# Reading a nanobody interface, one change at a time

Target, an AfsR/SARP family transcriptional regulator from Streptomyces: MRFGVLGPLAVWTADGEPVPIPGAKVRALLAHLLVEPGRAVSVGRLVDELWGAALPDDPGNTLQGKVSQLRRALERAEPGGRELVVSGAGASGYLLRTGPGAVDAGRF

Starting nanobody, with residues numbered straight along the chain: QVQLAETGGGLVQPGGARTLSCAASESITSFIVMGWYRQAPGKPRELVAEIDGDDDTLYGDSLKGRFTISRDNAANTVNLQMNNLAPEDTALYYCNAVRLRRGIESEYWGQGTQVTVSS

Structure prediction before any mutation:
């Protein structure tokens, strides 16, 4: 699976087919995980980036829901796609597991 | 224990429109996502549309902007407006809901409502 961040967020299967990602919050979640691929982003940081001052009633649970939506979208596109979004232990957050050259940030 | 009930199916002429409704036995705000899937005879079940609590939506690739999903919190329903229907839209349409509680994801399905577009 490949990810484009040089313009609007884009996702492709290994075969080059576009992968639709649901909604602005789920796309923002993915974009934040792509800033430091393979490094976990904490629950608190993700909540802060996605909602800012307009927090939902249960931010941790709401974030888990967005992670579930992202995993479902990636799995619909490719078998094993949900495995790319990895949970850290406890409240340590989430990371995106990517292969070499999977992110098009080479010009930046 | 969650029950989903679809209504609004039936026979429709090509080019016609239909609104499907899914009523839930619990508040629709308790689900992280709700949606519609369809299955035509001899084909795998496919995503039609889904909507979350922020009203963010996702549509299946084959719909060409003809379908619109929405939530009605007051009526406790999730609705699918289908426009410009064609024979290839003939399928059994299922309501789907996903709930997340204490890290446990549960998925619920309705029994389906048939939409038949005459050829």
């Amino acid at each position: 699976m490949r990810f484009g961040v040089l313009g609007p967020l884009a996702v492709w299967t290994a075969d080059g087919e576009p992968v639709p990602i649901p909604g602005a919050k789920v796309r923002a979640l993915l974009a934040h995980l792509l800033v430091e691929p393979g490094r976990a982003v904490s629950v608190g940081r993700l909540v802060d980036e996605l909602w800012g001052a307009a927090l939902p009633d249960d931010p941790g649970n709401t974030l888990q829901g967005k992670v579930s939506q992202l995993r479902r979208a990636l799995e619909r596109a490719e078998p094993g796609g949900r495995e790319l979004v990895v949970s850290g232990a406890g409240a340590s957050g989430y990371l995106l597991r990517t292969g070499p050259g999977a992110v098009d940030a080479g010009r930046f | 224990q969650v029950q989903l009930a679809e209504t609004g199916g039936g026979l429709v002429q090509p080019g016609g429109a239909r609104t499907l409704s899914c009523a839930a036995s619990e508040s629709i705000t308790s689900f992280i996502v709700m949606g519609w899937y369809r299955q035509a005879p001899g084909k795998p079940r496919e995503l039609v549309a889904e909507i979350d609590g922020d009203d963010d939506t996702l549509y299946g690739d084959s719909l060409k902007g003809r379908f619109t999903i929405s939530r009605d919190n007051a009526a406790n329903t999730v609705n699918l407006q289908m426009n410009n229907l064609a024979p290839e839209d003939t399928a059994l349409y299922y309501c789907n809901a996903v709930r997340l509680r204490r890290g446990i994801e549960s998925e619920y399905w309705g029994q389906g409502t048939q939409v038949t577009v005459s050829s």

Everything below, structures and outcomes alike, is computed by a model that scores the interface; none of it has been measured.

## CDR3, near S68 and R72

Give me a call on V to P at position 98, in CDR3: keep, cut, or indifferent? Keep; predicted binding improves. In the starting design V98 only grazes the target's R72, while P98 rests against it more fully. Elsewhere, the binder's I32 gains contact with the target's Q69, and the backbone of G103 hydrogen-bonds to the target's Q64. These added contacts are a plausible reason for the gain, though not a proven one. P98 joins the working design, meaning the best so far.

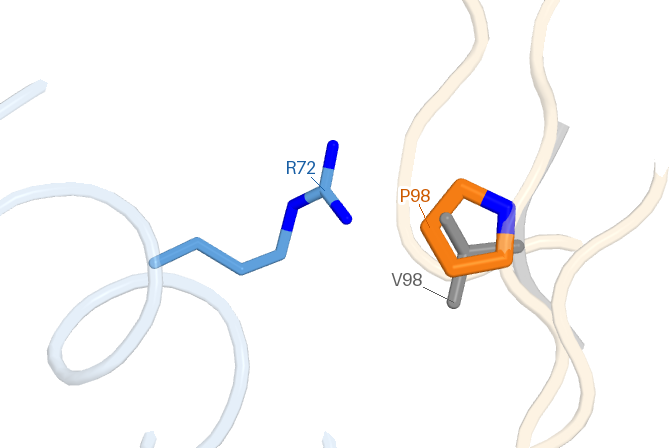
V to P at position 98, with the old side chain in gray, the new one in orange and the target's R72 in blue. Dashes in these pictures mark polar contacts in a single prediction; only those that persist from model to model count as bonds in the text.

Now stay in CDR3. Would you keep the variant with E to T at position 105, or drop it? Drop it; predicted binding suffers badly. E105 hydrogen-bonds to the target's S68. For T105 the model finds no placement it trusts, so there is no new contact to read. Threonine is shorter and uncharged, so it probably cannot stand in for glutamate here. The working design keeps E105.

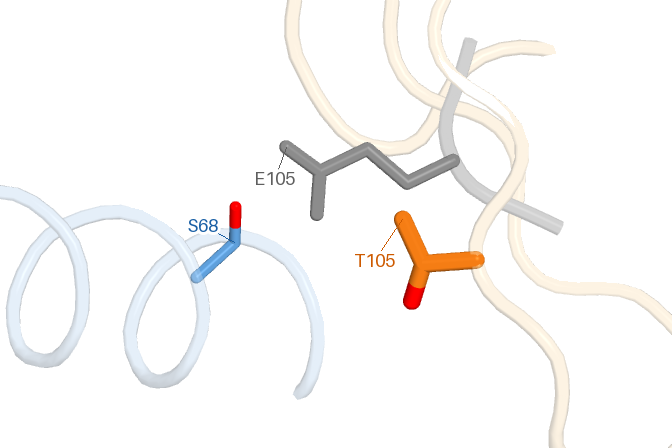
E to T at position 105, with the target's S68.

## CDR2 and its neighbour in CDR1

What's the likely effect of changing G to Q at position 53 and D to S at position 54, both in CDR2? Likely a gain in binding. G53 has no steady contact with the target; Q53 hydrogen-bonds to the target's N61, a sensible match of polar partners. D54 gives up a salt bridge with the target's K66, and S54 only brushes P56 and T62.

The whole binder also shifts. V33 now touches the target's G65 and L47 reaches P22, while E50 trades its salt bridge with R76 for a hydrogen bond to Q69. In exchange, I32 and D52 lose their contacts with Q69. With two changes and a shifted pose, neither change can claim the credit. Both enter the working design.

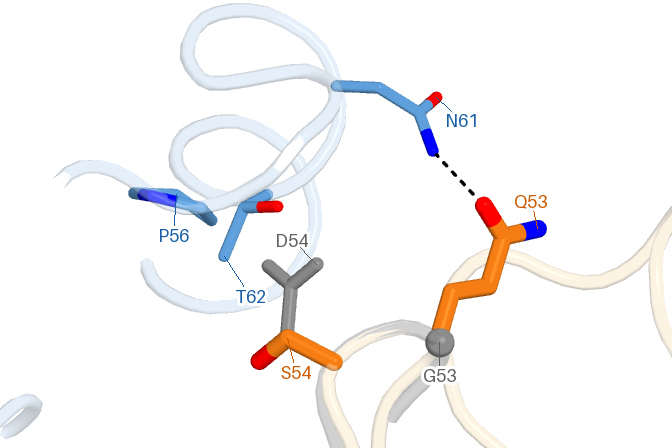
G to Q at position 53 and D to S at position 54, the old binder laid onto the new pose, with the target's P56, N61 and T62.

Take V to I at position 33, in CDR1, together with L to F at position 58, in CDR2. Is this variant likely to gain or lose affinity for the target? Likely to lose it, and by a wide margin. V33 sits against the target's G65 and Q69, and L58 against P22 and G23. The model settles on no position for either new side chain. Both are larger than what they replace, so crowding is a fair guess, but the pair cannot tell us which one hurts. The working design stands.

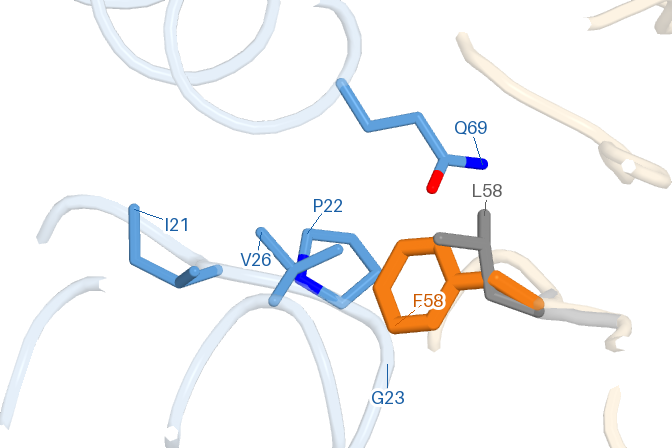
L to F at position 58, the variant laid onto the earlier design's pose, with the target's I21, P22, G23, V26 and Q69.

A basic question, if you'll excuse it: what does E to R at position 50, in CDR2, do to affinity for the target? It reduces it sharply, by the model's estimate. E50 hydrogen-bonds to the target's Q69 and forms a salt bridge with R72. R50 has no trusted placement. The change swaps a negative charge for a positive one beside a positive arginine, so repulsion probably replaces attraction. E50 stays.

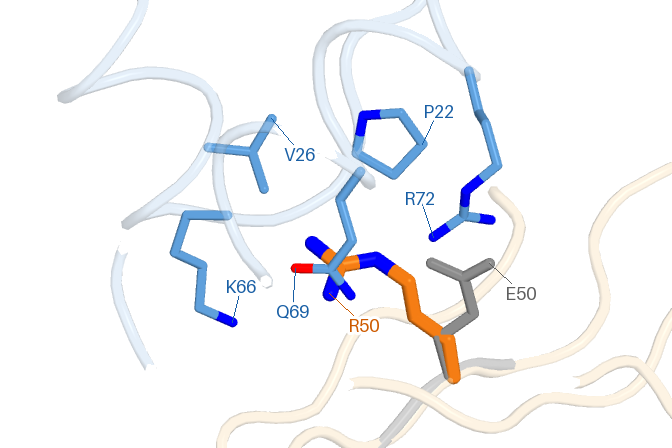
E to R at position 50, the variant laid onto the earlier design's pose, with the target's P22, V26, K66, Q69 and R72.

Would swapping the working design for one with V to I at position 33 and S to D at position 54 improve our hit? No, a large predicted setback. I33 still touches the target's Q69 but loses G65. D54 forms a salt bridge with K66, E107 forms one with R72, and D52 touches Q69. Against that, L47 loses P22, L58 loses G23, and E50 loses its hydrogen bond to Q69. The new charge pairs evidently do not make up for the rest. The extra bulk at 33 is a suspect, though this pair does not isolate it. Neither change is carried forward.

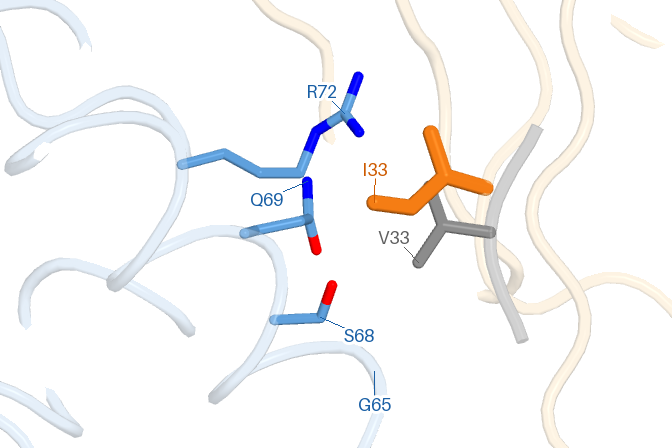
V to I at position 33, with the target's G65, S68, Q69 and R72.

Your call on D to N at position 52, in CDR2: keep, cut, or indifferent? Cut; predicted binding worsens greatly. D52 holds a salt bridge with the target's K66, and N52 has no reliable placement. This is an instructive swap, because asparagine is nearly the same size as aspartate but carries no charge. The likeliest lesson is that the negative charge itself matters beside this lysine. D52 remains.

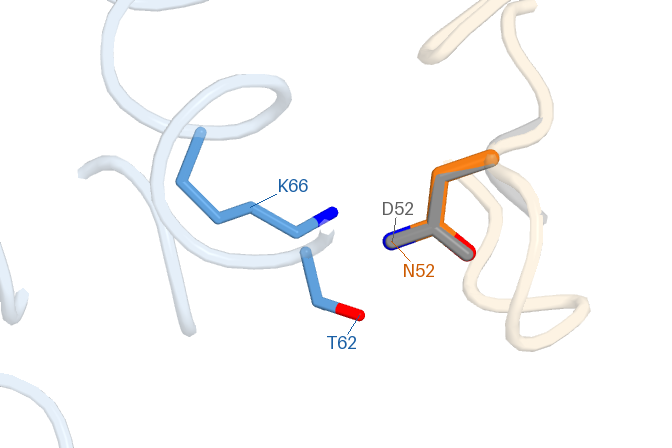
D to N at position 52, the variant laid onto the earlier design's pose, with the target's T62 and K66.

## Position 33, beside G65 and Q69

Would you keep or drop a variant with V to N at position 33 and Q to Y at position 53? Drop it; predicted binding suffers heavily. Yet look at the contacts. N33 still touches the target's G65 and Q69, and adds a hydrogen bond to the backbone of G65. Y53 gives up the hydrogen bond to N61 but lies against D58 and N61. Even the binder's N96 gains a hydrogen bond to R72. Nothing here explains so large a loss, and the two changes cannot be separated. The working design is unchanged.

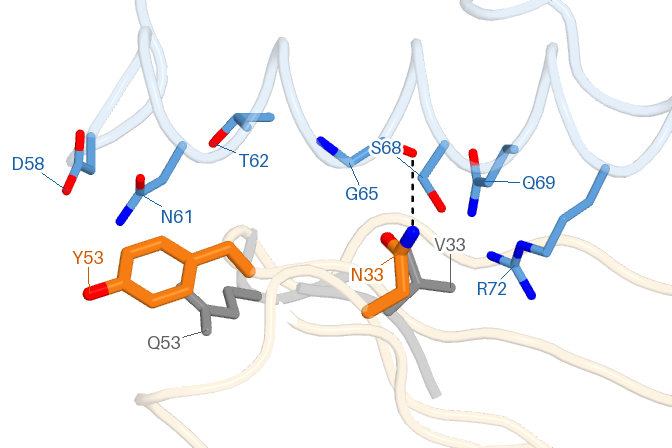
V to N at position 33 and Q to Y at position 53, with the target's D58, N61, T62, G65, S68, Q69 and R72.

What, then, is the likely effect of V to L at position 33, made alone? Likely a loss in binding, and a large one. L33 touches the same target residues as V33, G65 and Q69. I32 gains Q64, and S54 and N96 gain hydrogen bonds to T62 and R72. But L47 loses P22 and L58 loses G23, the same two losses seen when I33 came with D54. Leucine is bulkier than valine, and that may be enough to disturb the neighbouring contacts. V33 stays.

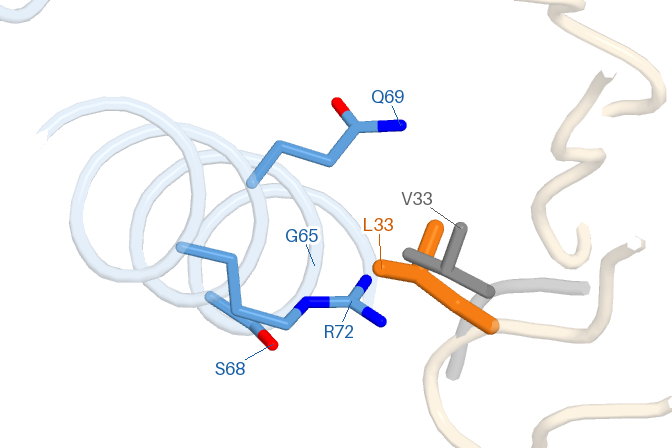
V to L at position 33, with the target's G65, S68, Q69 and R72.

## The acids and the greasy contact of CDR2

Consider D to N at position 56 with L to K at position 58. Does this variant probably gain or lose affinity? It probably loses a great deal. D56 forms a salt bridge with the target's K66, and L58 rests against P22 and G23. Neither replacement has a dependable placement. One change removes a useful negative charge, and the other puts a charged side chain where a greasy one sat. Either could do the damage, and the pair does not say which. Both are left out.

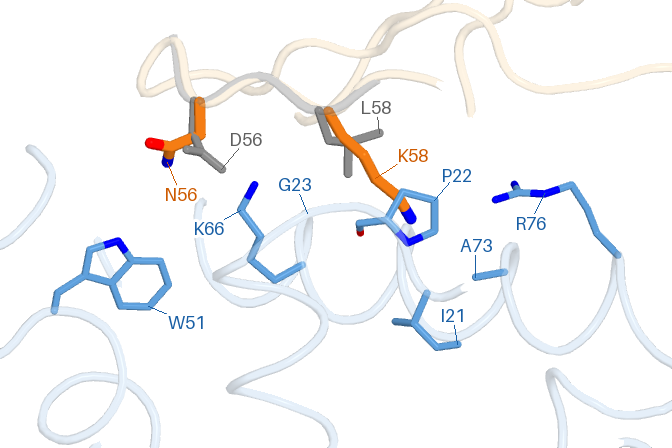
D to N at position 56 and L to K at position 58, the variant laid onto the earlier design's pose, with the target's I21, P22, G23, W51, K66, A73 and R76.

Forgive another simple question: what do E to H at position 50 and D to Y at position 52, made together, do to affinity for the target? They lower it, again by a large predicted margin. E50 pairs with the target's Q69 and R72, and D52 with K66; neither H50 nor Y52 settles into a trusted position. Two acids facing positive residues are gone at once, which is probably costly. That fits the losses predicted for R50 and N52 when each was tried alone. The working design holds.

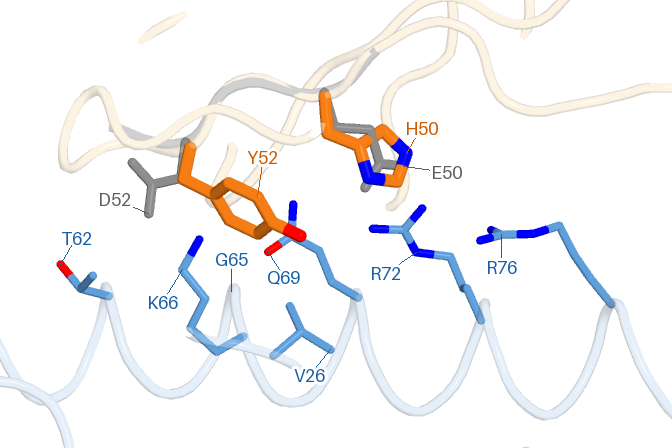
E to H at position 50 and D to Y at position 52, the variant laid onto the earlier design's pose, with the target's V26, T62, G65, K66, Q69, R72 and R76.

## Positions 100 and 58

Would L to Y at position 100, in CDR3, improve our hit against the target? No, it's a lateral change as the model sees it. L100 lies against the target's Q64, and so does Y100, while I32 gains contact with Q64 as well. Tyrosine seems able to cover the same neighbour, which may be why little moves. The working design keeps L100.

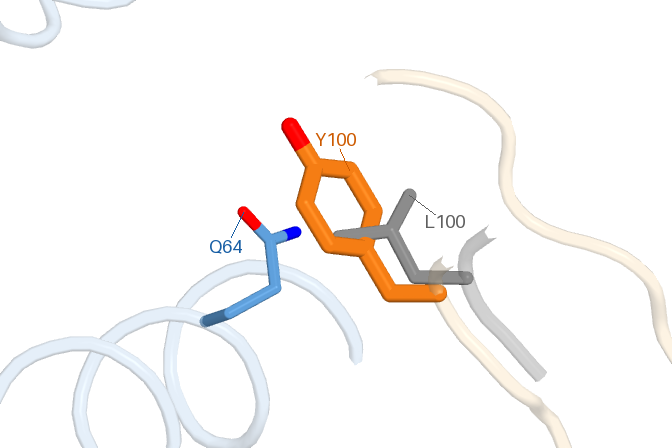
L to Y at position 100, with the target's Q64.

Next, L to F at position 58 with L to A at position 100: keep, cut, or indifferent? Cut; predicted binding worsens greatly. L58 touches the target's P22 and G23, L100 touches Q64, and the model cannot place either new side chain with confidence. F58 also took part in the earlier large loss beside I33, so its bulk is a recurring suspect, but it has never been tested alone. Neither change is kept.

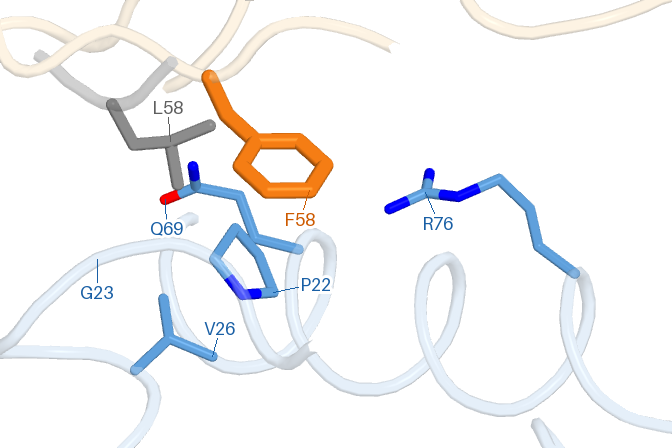
L to F at position 58, with the target's P22, G23, V26, Q69 and R76.

Would you keep S to D at position 54 and L to D at position 58, or drop them? Drop them; predicted binding suffers, plainly though not drastically. D54 forms a salt bridge with the target's K66. D58 forms one with R76 and still touches P22, but loses G23. The pose shifts too: E50 returns to a salt bridge with R76 and gives up its hydrogen bond to Q69, I32 and D52 regain Q69, V33 loses G65, and L47 loses P22. The added charge pairs may cost too much greasy contact. The working design stands.

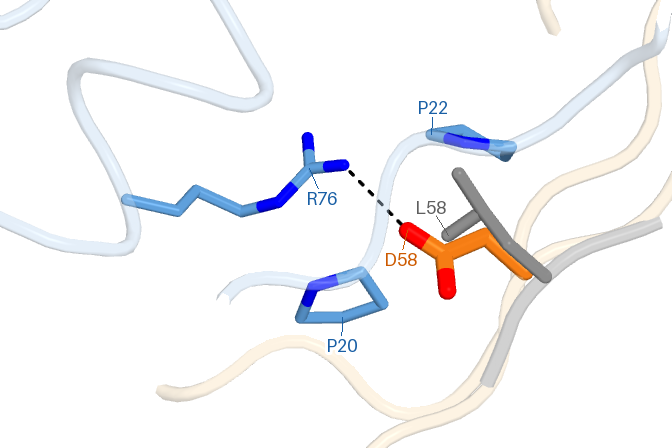
L to D at position 58, the old binder laid onto the new pose, with the target's P20, P22 and R76.

What's the likely effect of I to L at position 32, in CDR1, with L to T at position 58? Likely no real change. L32 keeps the target's G65 and adds Q64, and T58 still touches P22 and G23. Threonine is small and partly greasy, which may let it serve here. Still, a gain at one position could be hiding a loss at the other. The working design is left as it was.

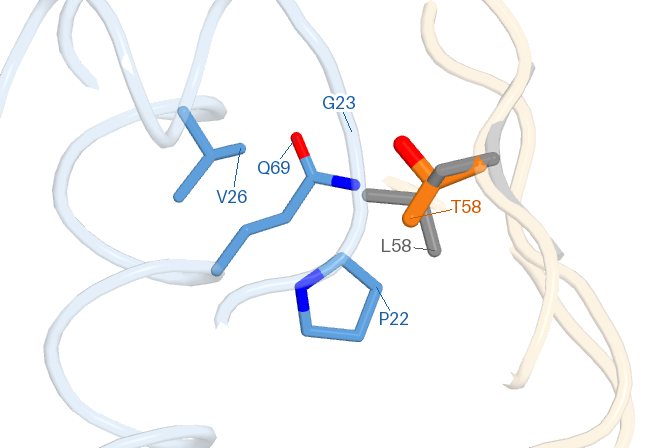
L to T at position 58, with the target's P22, G23, V26 and Q69.

## CDR3 again, and the rim of CDR2

Now P to V at position 98 and L to A at position 100. Is affinity for the target likely to rise or fall? Likely to rise. V98 brushes the target's S68 and R72 just as P98 does in the shifted pose. A100 has only a light touch on Q64, where L100 had a fuller one, and I32 picks up contact with Q64. These contacts do not clearly explain the gain, and neither change can be credited alone. Both join the working design, which returns position 98 to its original valine.

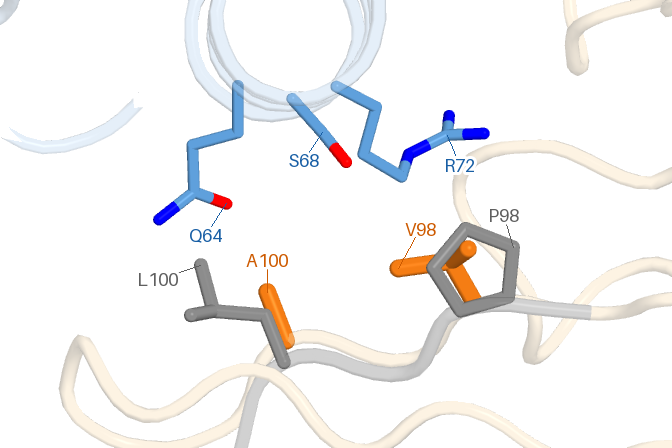
P to V at position 98 and L to A at position 100, with the target's Q64, S68 and R72.

It may sound elementary, but what does Y to W at position 59, in CDR2, do to affinity for the target? It leaves it alone, as far as the model can tell. Y59 makes slight contact with the target's P22, and W59 does the same. One aromatic ring replaces another at a spot with little contact, so a flat result is unsurprising. Y59 is retained.

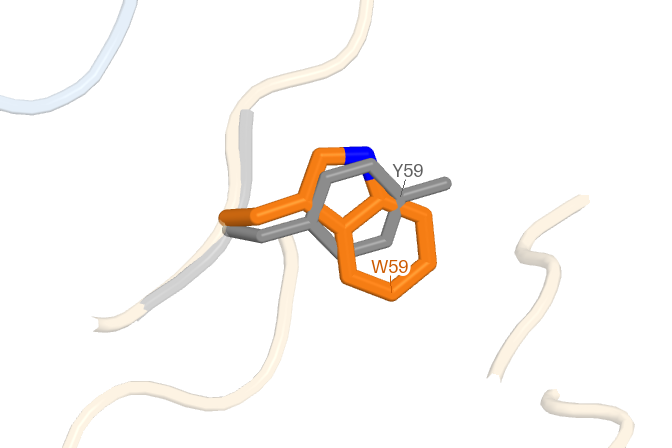
Y to W at position 59, where no target residue is close enough to be drawn.

Would I to H at position 32 and V to Q at position 98 be an improvement on the working design? No, a large predicted setback. H32 hydrogen-bonds to the target's N61 and Q64 and still touches G65. Q98 hydrogen-bonds to S68 and rests on R72. E105 and E107 even gain salt bridges, with R71 and R72. On contacts alone this looks richer, so they do not explain the loss. Neither change is adopted.

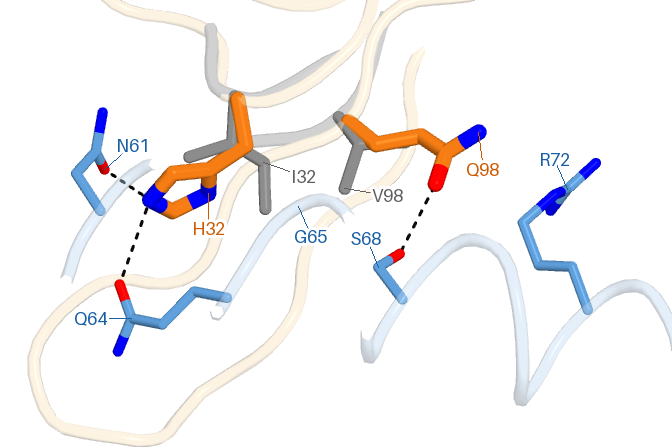
I to H at position 32 and V to Q at position 98, with the target's N61, Q64, G65, S68 and R72.

The best design overall is therefore the one carrying Q53, S54 and A100, predicted to bind far better than the start: QVQLAETGGGLVQPGGARTLSCAASESITSFIVMGWYRQAPGKPRELVAEIDQSDDTLYGDSLKGRFTISRDNAANTVNLQMNNLAPEDTALYYCNAVRARRGIESEYWGQGTQVTVSS

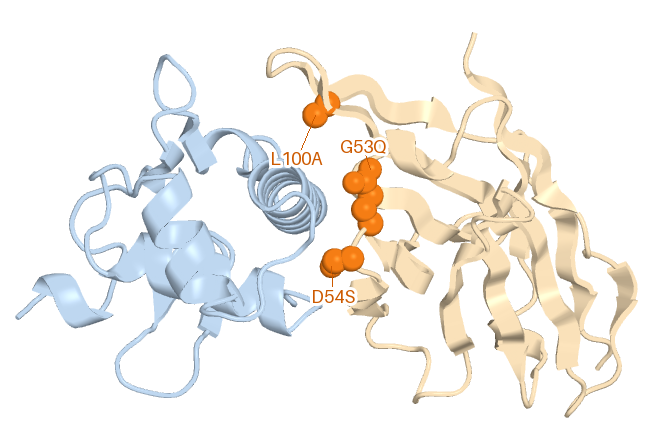
The whole final complex, target in pale blue and binder in pale orange, with the side chains that differ from the start as orange spheres.

## What this target wants from a binder

The predictions favor acids facing the target's positive residues. E50 pairs with R72 and D52 with K66, and single changes at each were costly. D56 also pairs with K66, though it was tested only alongside a change at 58. E105, opposite S68, did not tolerate threonine.

Between these polar contacts, the predictions favor modest greasy side chains. V33 suits G65 and Q69: leucine alone was costly, and isoleucine and asparagine appeared only in losing pairs. At 58, leucine suits P22 and G23. Threonine was tolerated beside L32, while phenylalanine, lysine and aspartate all sat in losing pairs. At 32, isoleucine works and leucine seems acceptable; histidine is doubtful.

Q53 offers N61 a polar partner, and S54 arrived with it in a gain. Aspartate at 54 regains K66 but came back only in losing pairs. Positions 59 and 100 look more forgiving, and at 98 both proline and valine have featured in gains.

What to avoid, then, is a positive charge at 50, the loss of an acid beside K66, and extra bulk at 33. Be wary, too, of judging a design by its new hydrogen bonds and salt bridges alone: several variants gained them and were still predicted to bind worse.